Designing a minibinder against an ECF-subfamily RNA polymerase sigma-70 factor from Bacillales

Target sequence: MSESFLDCYDHYFDDIYRYVLHKTCNKWDTEELVSDIFRKAFEHFDLSKAYTYKKAWLMVIARNTVIDFYRKKGRVTVKENMEPYLEPYNFQDALEEKDEIECLKKSMNLLPDLDSEIIQLRYFSKMKFREISELLQQPEATLRVKATRIMKKLGVLISHCLECDERKGCRKADEPIQTGACSERGV

Starting binder: MNPKYFPLAMFYIVRYASGEGKPDELEELYDELTEIAENTTDEKELRKQLREKAREFEEKLSR

The predicted pose of the binder on its target:
Amino acid sequence: MSESFLDCYDHYFDDIYRYVLHKTCNKWDTEELVSDIFRKAFEHFDLSKAYTYKKAWLMVIARNTVIDFYRKKGRVTVKENMEPYLEPYNFQDALEEKDEIECLKKSMNLLPDLDSEIIQLRYFSKMKFREISELLQQPEATLRVKATRIMKKLGVLISHCLECDERKGCRKADEPIQTGACSERGV
Amino acid sequence: MNPKYFPLAMFYIVRYASGEGKPDELEELYDELTEIAENTTDEKELRKQLREKAREFEEKLSR
Repeated sequence: MSESFLDCYDHYFDDIYRYVLHKTCNKWDTEELVSDIFRKAFEHFDLSKAYTYKKAWLMVIARNTVIDFYRKKGRVTVKENMEPYLEPYNFQDALEEKDEIECLKKSMNLLPDLDSEIIQLRYFSKMKFREISELLQQPEATLRVKATRIMKKLGVLISHCLECDERKGCRKADEPIQTGACSERGV
Repeated sequence: MNPKYFPLAMFYIVRYASGEGKPDELEELYDELTEIAENTTDEKELRKQLREKAREFEEKLSR
């Protein structure tokens, strides 16, 4: 029972969905891709085989499916086209912590693609570093060190974003925030 | 999982990590915050629990 593909689906559906949604920023494409990912996973699922890292195996399929999707569409900047309004379908932004969430999102967008992917896999998709090591073909110890540095960088970026958010006069020494909208002419 | 509160949980996780949190403790904090976000439906209580749990872990950083 716990070895069935259905158990794999039930355990990892939300993680796969969040990963794909973060990459596509589009509910329609996400639902299509997630369906395709699990169809491919089912076709390759071998009941006689022990899967050491089922989540990592699924993430390989998910990552490749997303890459192929964008190659077929010919788009190169879909991630930059993700509008804040599509970010996890909370169109109403009822959260009082809106500035913290916006600053986290902006800070994630300032990371190099690989660094962002490490954080997405580890913290958005709940993959363990050992699983990420298999997926990205990097040593686990290297990934742990990178994740620590990236999280510290995010903390700095978020803090500066929060301090710059209003009328406080953006006085960051950080290079990424210097392009912040708050340095505009107050429009 | 409630996607509205996942970014807030991540904010606290990032803050803990930027404060020199150990990788193992960070993984534990992540698991606890995401469980809170999945199991708490009242918005006010959810934010309170996320904040309190993050503070609990941050107290470890002062040692």

Nothing here is measured in a lab: all structures and outcomes are computed predictions.

The first round makes Y5A/S18A in the binder's first helix, where Tyr5 rests on target Leu95 and Ser18 on target Gly155. How is the variant predicted to fare against the starting design? It fares better and becomes the current lead. Ala5 has no lasting contact and Ala18 only grazes the target, but binder Lys4 and Leu8 now reach target Ile101. The smaller side chains may let the helix settle differently, though neither can be credited alone.

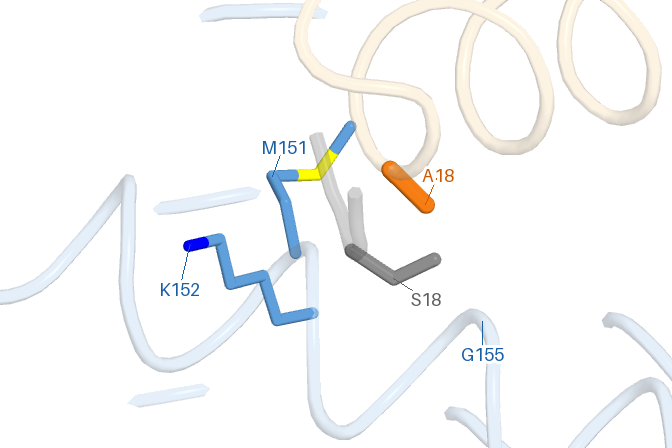
S18A near target Met151, Lys152 and Gly155, with the old side chain gray, the new one orange and target residues blue. Only one of the repeated predictions is pictured each time, with dashes for its possible hydrogen bonds; some don't hold up in repeat predictions, and the text doesn't count them.

Next comes P7R/A18L. Binder Pro7 lies against target Ile101, and Ala18 brushes target Met151 and Gly155. Would I regret ordering it? Probably, since predicted binding gets worse, and the lead stays. No reliable pose emerges, so there are no contacts to read. Arginine may suit the nonpolar patch poorly, or leucine may crowd Gly155.

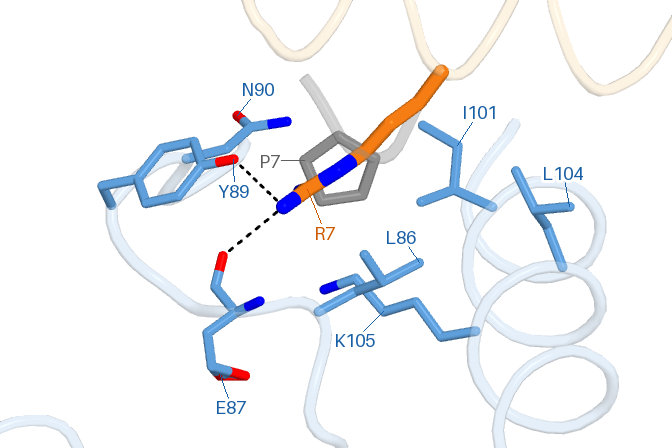
P7R with target Ile101, Leu104 and Lys105.

In I13L/L26I, both old residues, Ile13 in the first helix and Leu26 in the second, touch target Tyr123. Is predicted binding better, worse or the same? Better, and both changes are kept. Leu13 spans target Tyr123 and Met151, while Ile26 eases away from Tyr123. Binder Glu27 gains a hydrogen bond to that tyrosine, and binder Tyr30 leaves target Lys126. Since the swaps only move a branch in each side chain, improved shape matching is the likely reason.

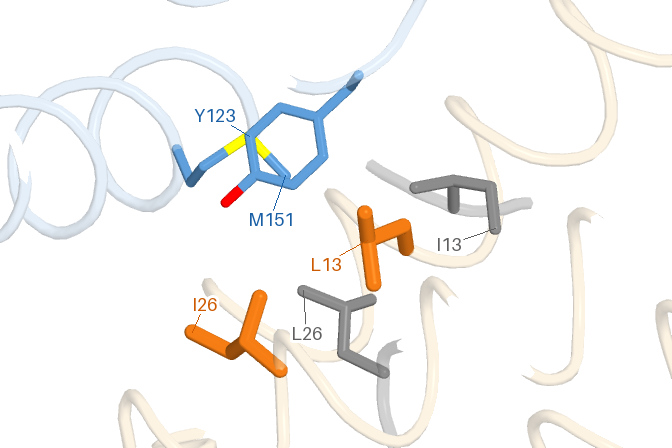
I13L/L26I with target Tyr123 and Met151.

K4Q/L8M/F11Y alters the first helix. Lys4 forms a salt bridge with target Glu97 and, like Leu8, touches target Ile101; Phe11 meets target Glu100, Ile158 and Leu162. Does this raise predicted binding? It doesn't; binding is about flat, and the changes are dropped. Gln4 gives up the salt bridge, Met8 keeps Ile101, and Tyr11 loses only Leu162. Those lost contacts may be dispensable, unless the changes offset one another.

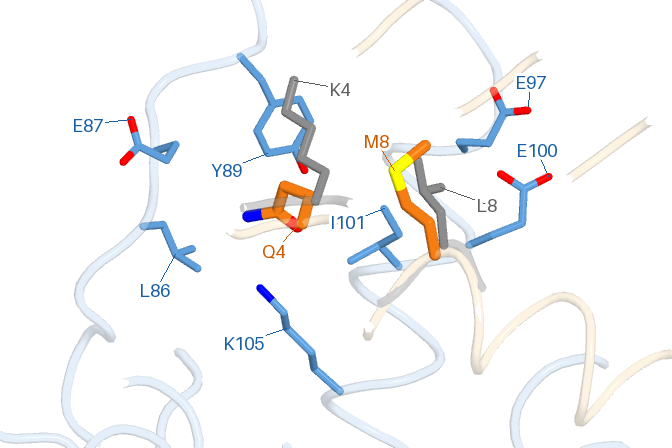
K4Q/L8M near target Glu97, Glu100 and Ile101.

F6Y/Y30F adds one hydroxyl and removes another. Binder Phe6 touches target Arg18, Phe124 and Lys126, while binder Tyr30 lies against target Arg122 and Tyr123 and hydrogen-bonds to their backbone. Does the pair help or hurt predicted binding? Neither, and the lead is unchanged. Tyr6 retains only Lys126, and Phe30 keeps its packing without the hydrogen bonds. Preserving both rings may be enough.

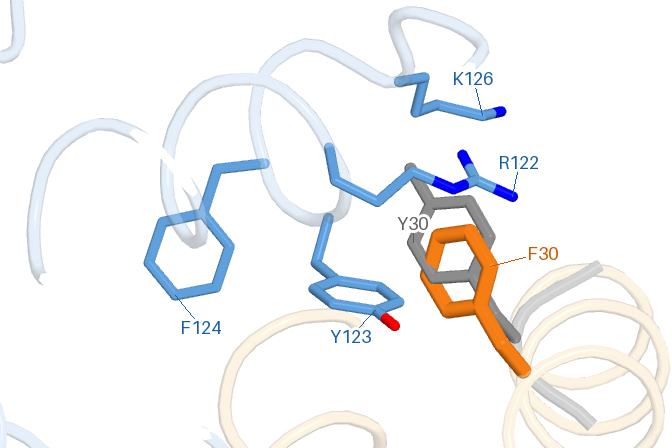
Y30F with target Arg122, Tyr123, Phe124 and Lys126.

The next round is A17D/G21Q. Binder Ala17 sits against target Met151 and makes a backbone hydrogen bond to target Lys152, which Gly21 skims from the binder's loop. How does the variant fare in the prediction? It fares worse and is set aside. Neither new residue holds a contact, and binder Lys4, Ala18 and Glu27 each lose an interaction. A charge beside nonpolar Met151 is plausibly costly, and the loop may also need glycine's flexibility.

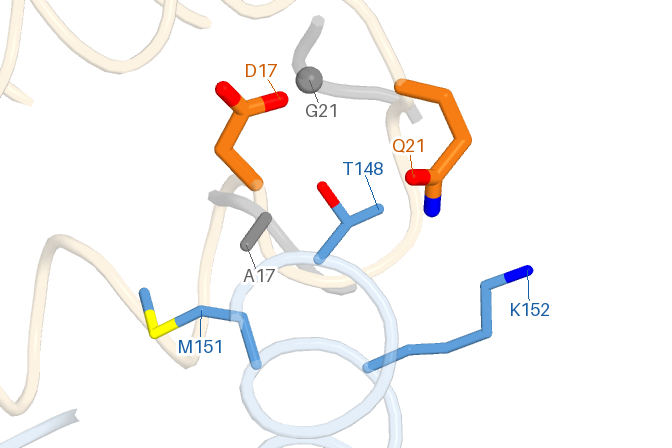
A17D/G21Q near target Thr148, Met151 and Lys152.

K4E/F11I/A17V reverses the charge of Lys4, the partner of target Glu97. It also replaces Phe11, which touches target Glu100, Ile158 and Leu162, and Ala17, beside target Met151. Would this be an order to regret? Not really; predicted binding is about unchanged, so the lead stands. The pose shifts and the salt bridge goes. Ile11 meets target Glu100 and Leu104, and Val17 meets Met151 and Lys152. New packing by binder Pro7 and Met10 may balance losses around target Gly155 and Ile158.

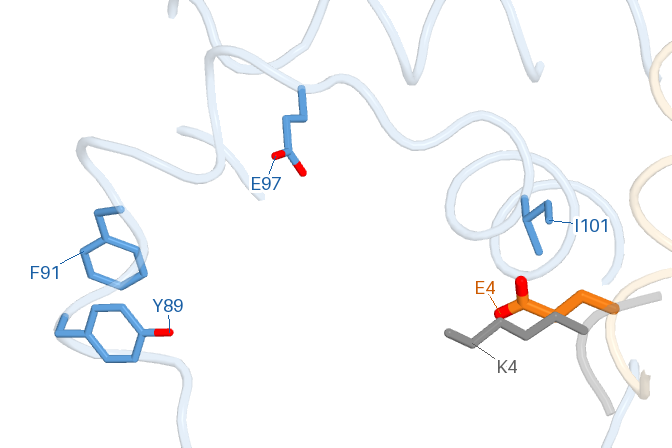
K4E near target Glu97 and Ile101.

V14A trims a single residue in the first helix, where Val14 contacts target Met151, Leu154 and Ile158. Is the prediction better, worse or the same? Better, and this variant is now the current lead. Ala14 touches only Leu154, but binder Ala17, Pro23 and Glu27 gain packing against target Lys152, Thr148 and Phe129, respectively. Valine was probably propping the surfaces apart, and alanine also favors a helix. A residue with fewer contacts of its own can let its neighbors make more.

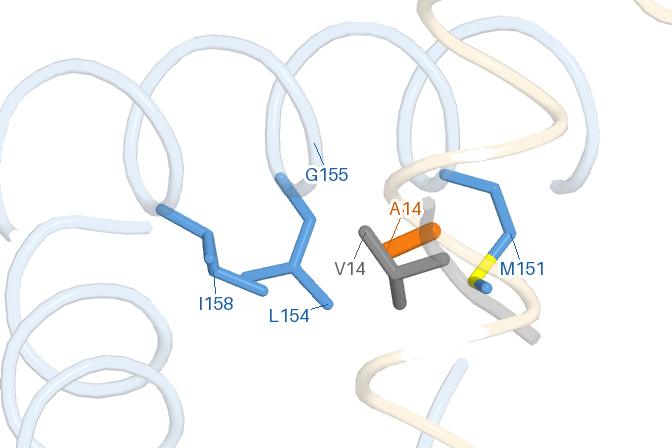
V14A with target Met151, Leu154, Gly155 and Ile158.

Now comes F6W/L8K/A17Y. Binder Phe6 touches target Arg18, Phe124 and Lys126, Leu8 touches target Glu100 and Ile101, and Ala17 touches target Met151 and Lys152. Does the trio raise predicted binding? It doesn't; it lowers it sharply and is discarded. The binder cannot be placed with confidence. Tyrosine may be too large for a spot that accepts alanine or valine, but the bulky tryptophan or the charged lysine could also be responsible.

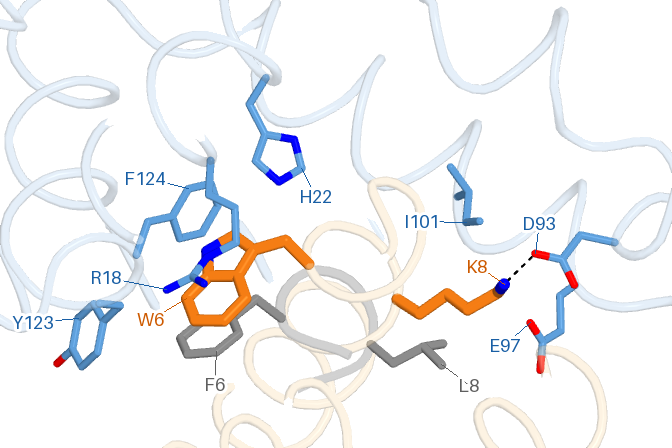
F6W/L8K near target Arg18, Glu97, Ile101 and Phe124.

P7K/R47A replaces Pro7, next to target Ile101, and third-helix Arg47, which forms salt bridges with target Glu97 and Glu100. Is this expected to help or hurt binding? Neither, so the lead remains. Lys7 extends along target Ile101, Leu104 and Lys105, while Ala47 hardly reaches the target. Binder Lys4 finds a salt bridge with target Asp93, and binder Leu8 leaves Ile101. The gains may roughly repay the losses.

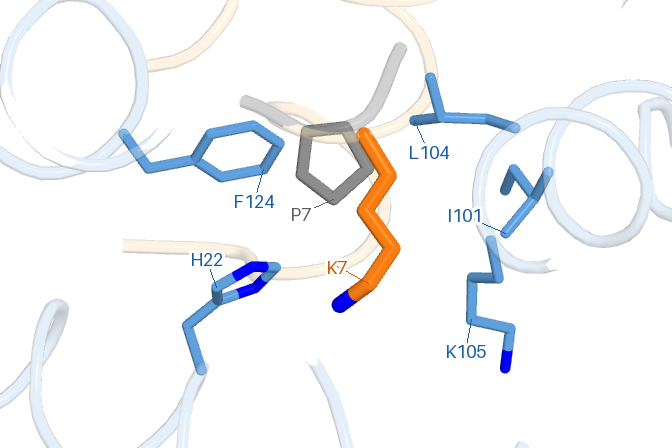
P7K with target Ile101, Leu104 and Lys105.

Y30F returns on its own, removing the hydroxyl from the second-helix tyrosine that touches target Arg122 and Tyr123 and hydrogen-bonds to their backbone. How is it predicted to fare against the current lead? About equally, and Tyr30 stays. Phe30 still lies against both residues. The hydrogen bonds seem to add little, perhaps because they merely replace bonds to water.

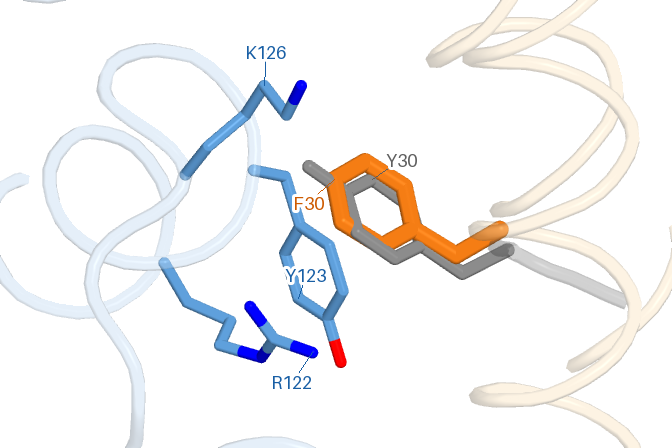
Y30F with target Arg122, Tyr123 and Lys126.

Consider L13Y/E20W/R47H. Binder Leu13 contacts target Tyr123 and Met151, loop residue Glu20 grazes target Lys152, and Arg47 pairs with target Glu97 and Glu100. Would I regret ordering this one? Very probably; predicted binding gets far worse, and the changes are dropped. Tyr13 adds a hydrogen bond to Tyr123, but Trp20 and His47 make only glancing contact, and binder Ala17 and Glu27 lose packing. Since losing Arg47 was tolerated alongside P7K, added bulk is a plausible cause, though no change is isolated.

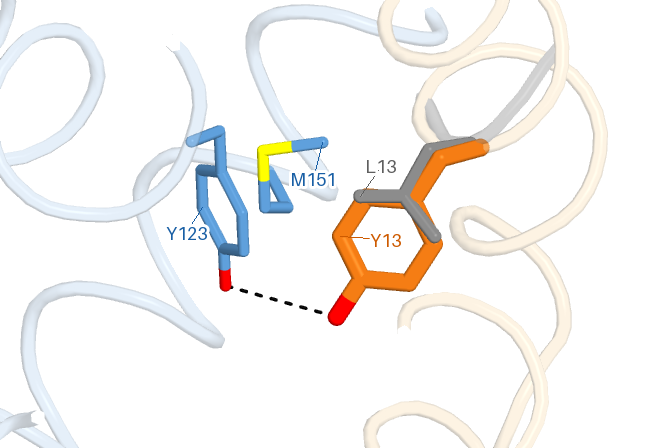
L13Y with target Tyr123 and Met151.

In P3S/F6Y/K22T, the binder's loop residues Pro3 and Lys22 have no stable target contact, while Phe6 touches target Arg18, Phe124 and Lys126. Is predicted binding better, worse or the same? Better, and all three are carried forward in the current lead. Tyr6 keeps the same partners, and Ser3 and Thr22 stay clear of the target, so the contacts do not explain the gain. F6Y made no evident difference when paired with Y30F, so the loop changes may contribute.

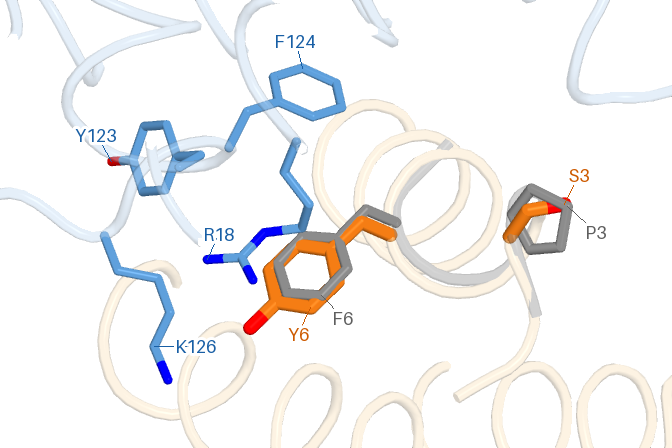
F6Y/P3S with target Arg18, Tyr123, Phe124 and Lys126.

K4M/P7K changes Lys4 and Pro7, two binder residues that both rest on target Ile101. Does it raise predicted binding? It doesn't; it lowers it, and the lead holds. Met4 only skims Ile101, while Lys7 touches Ile101 and Leu104. Position 4 has tolerated other residues, so losing proline's compact, rigid ring may be the cost, although P7K/R47A came out even.

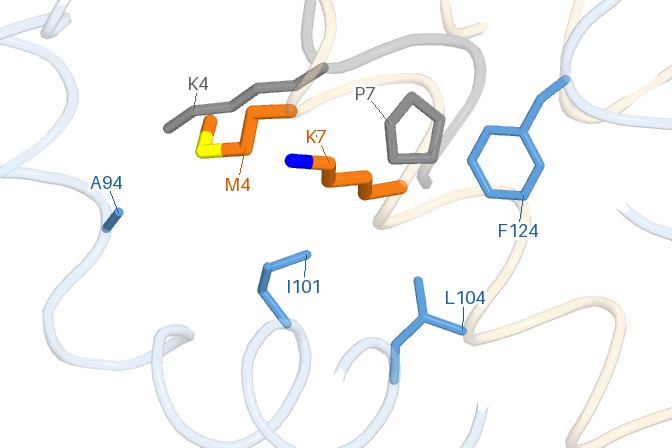
K4M/P7K near target Ile101, Leu104 and Phe124.

P7K/M10L again replaces Pro7 beside target Ile101, this time with a change at Met10, which lies against target Tyr123 and Phe124. Does it help or hurt predicted binding? It hurts, and neither change is kept. Leu10 adds target Leu104, Ile119 and Met151, and Lys7 also reaches further but comes near the like-charged target Lys105. Binder Glu27 and Tyr30 each lose an interaction with Tyr123. Repulsion or a disturbed fit may outweigh the extra contacts.

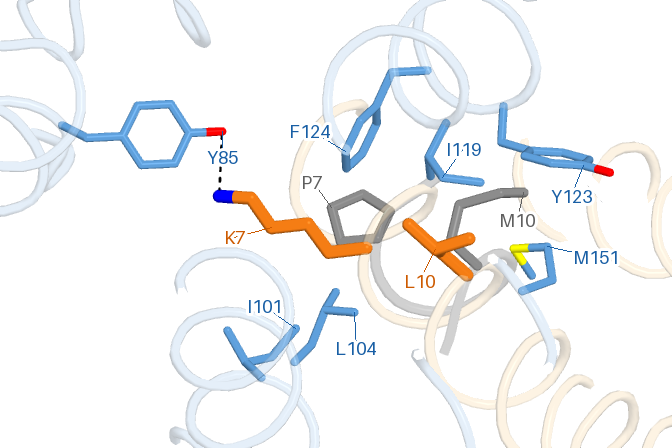
P7K/M10L with target Ile101, Leu104, Ile119, Tyr123, Phe124 and Met151.

L8Q/M10L pairs the swap at Met10, the neighbor of target Tyr123 and Phe124, with one at Leu8, which touches target Glu100 and Ile101. How does it fare in the prediction? It fares worse and is not adopted. Leu10 again broadens its contacts, but Gln8 only brushes target Glu97 and Ile101, and binder Pro7 moves from Ile101 to Phe124. Both M10L variants decline, suggesting that flexible methionine fits better than branched leucine, though polar Gln8 may share the blame.

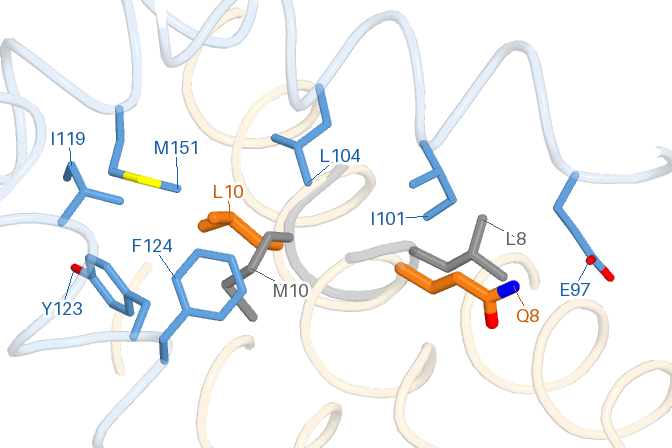
L8Q/M10L with target Glu97, Ile101, Leu104, Tyr123 and Phe124.

The best design overall carries P3S/Y5A/F6Y/I13L/V14A/S18A/K22T/L26I. It is predicted to bind far better than the start, with a confidently modelled interface.

Final binder: MNSKAYPLAMFYLARYAAGEGTPDEIEELYDELTEIAENTTDEKELRKQLREKAREFEEKLSR

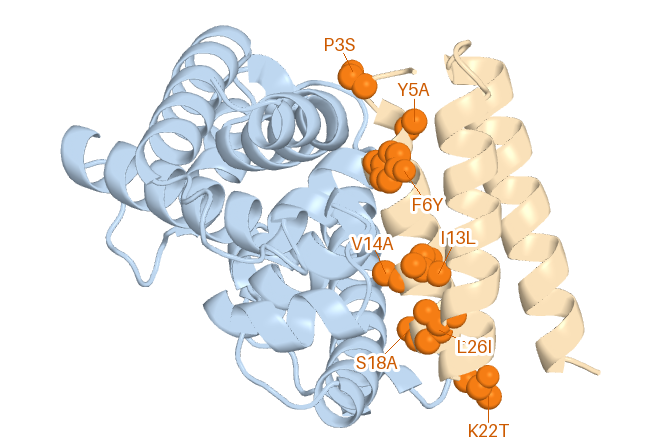
The whole final complex, with the target pale blue, the binder pale orange and side chains that differ from the start as orange spheres.

The predictions favor a largely nonpolar first helix that sits close to the target. Small residues suit binder positions 14, 17 and 18, facing target Met151, Lys152, Leu154 and Gly155, with the clearest evidence for Ala14. Medium nonpolar side chains suit the rest: Pro7 and Leu8 at target Ile101, Met10 at target Tyr123 and Phe124, and Leu13 at target Tyr123 and Met151. The favored design puts aromatic rings at 6, by target Phe124 and Lys126, at 11, by target Ile158 and Leu162, and at 30, by target Arg122 and Tyr123. Position 11 appears tolerant, and the hydroxyl at 30 is optional.

Binder Glu27, Glu38 and Arg47 form salt bridges with target Arg122, Lys126 and Glu100, respectively, though none is shown to be essential. The predictions lean against bulk at 13, 17 and 18, aspartate at 17, positive charge at 7, polar residues at 8 and leucine at 10, all judged from combined changes. Overall, they favor a close fit over simply adding contacts.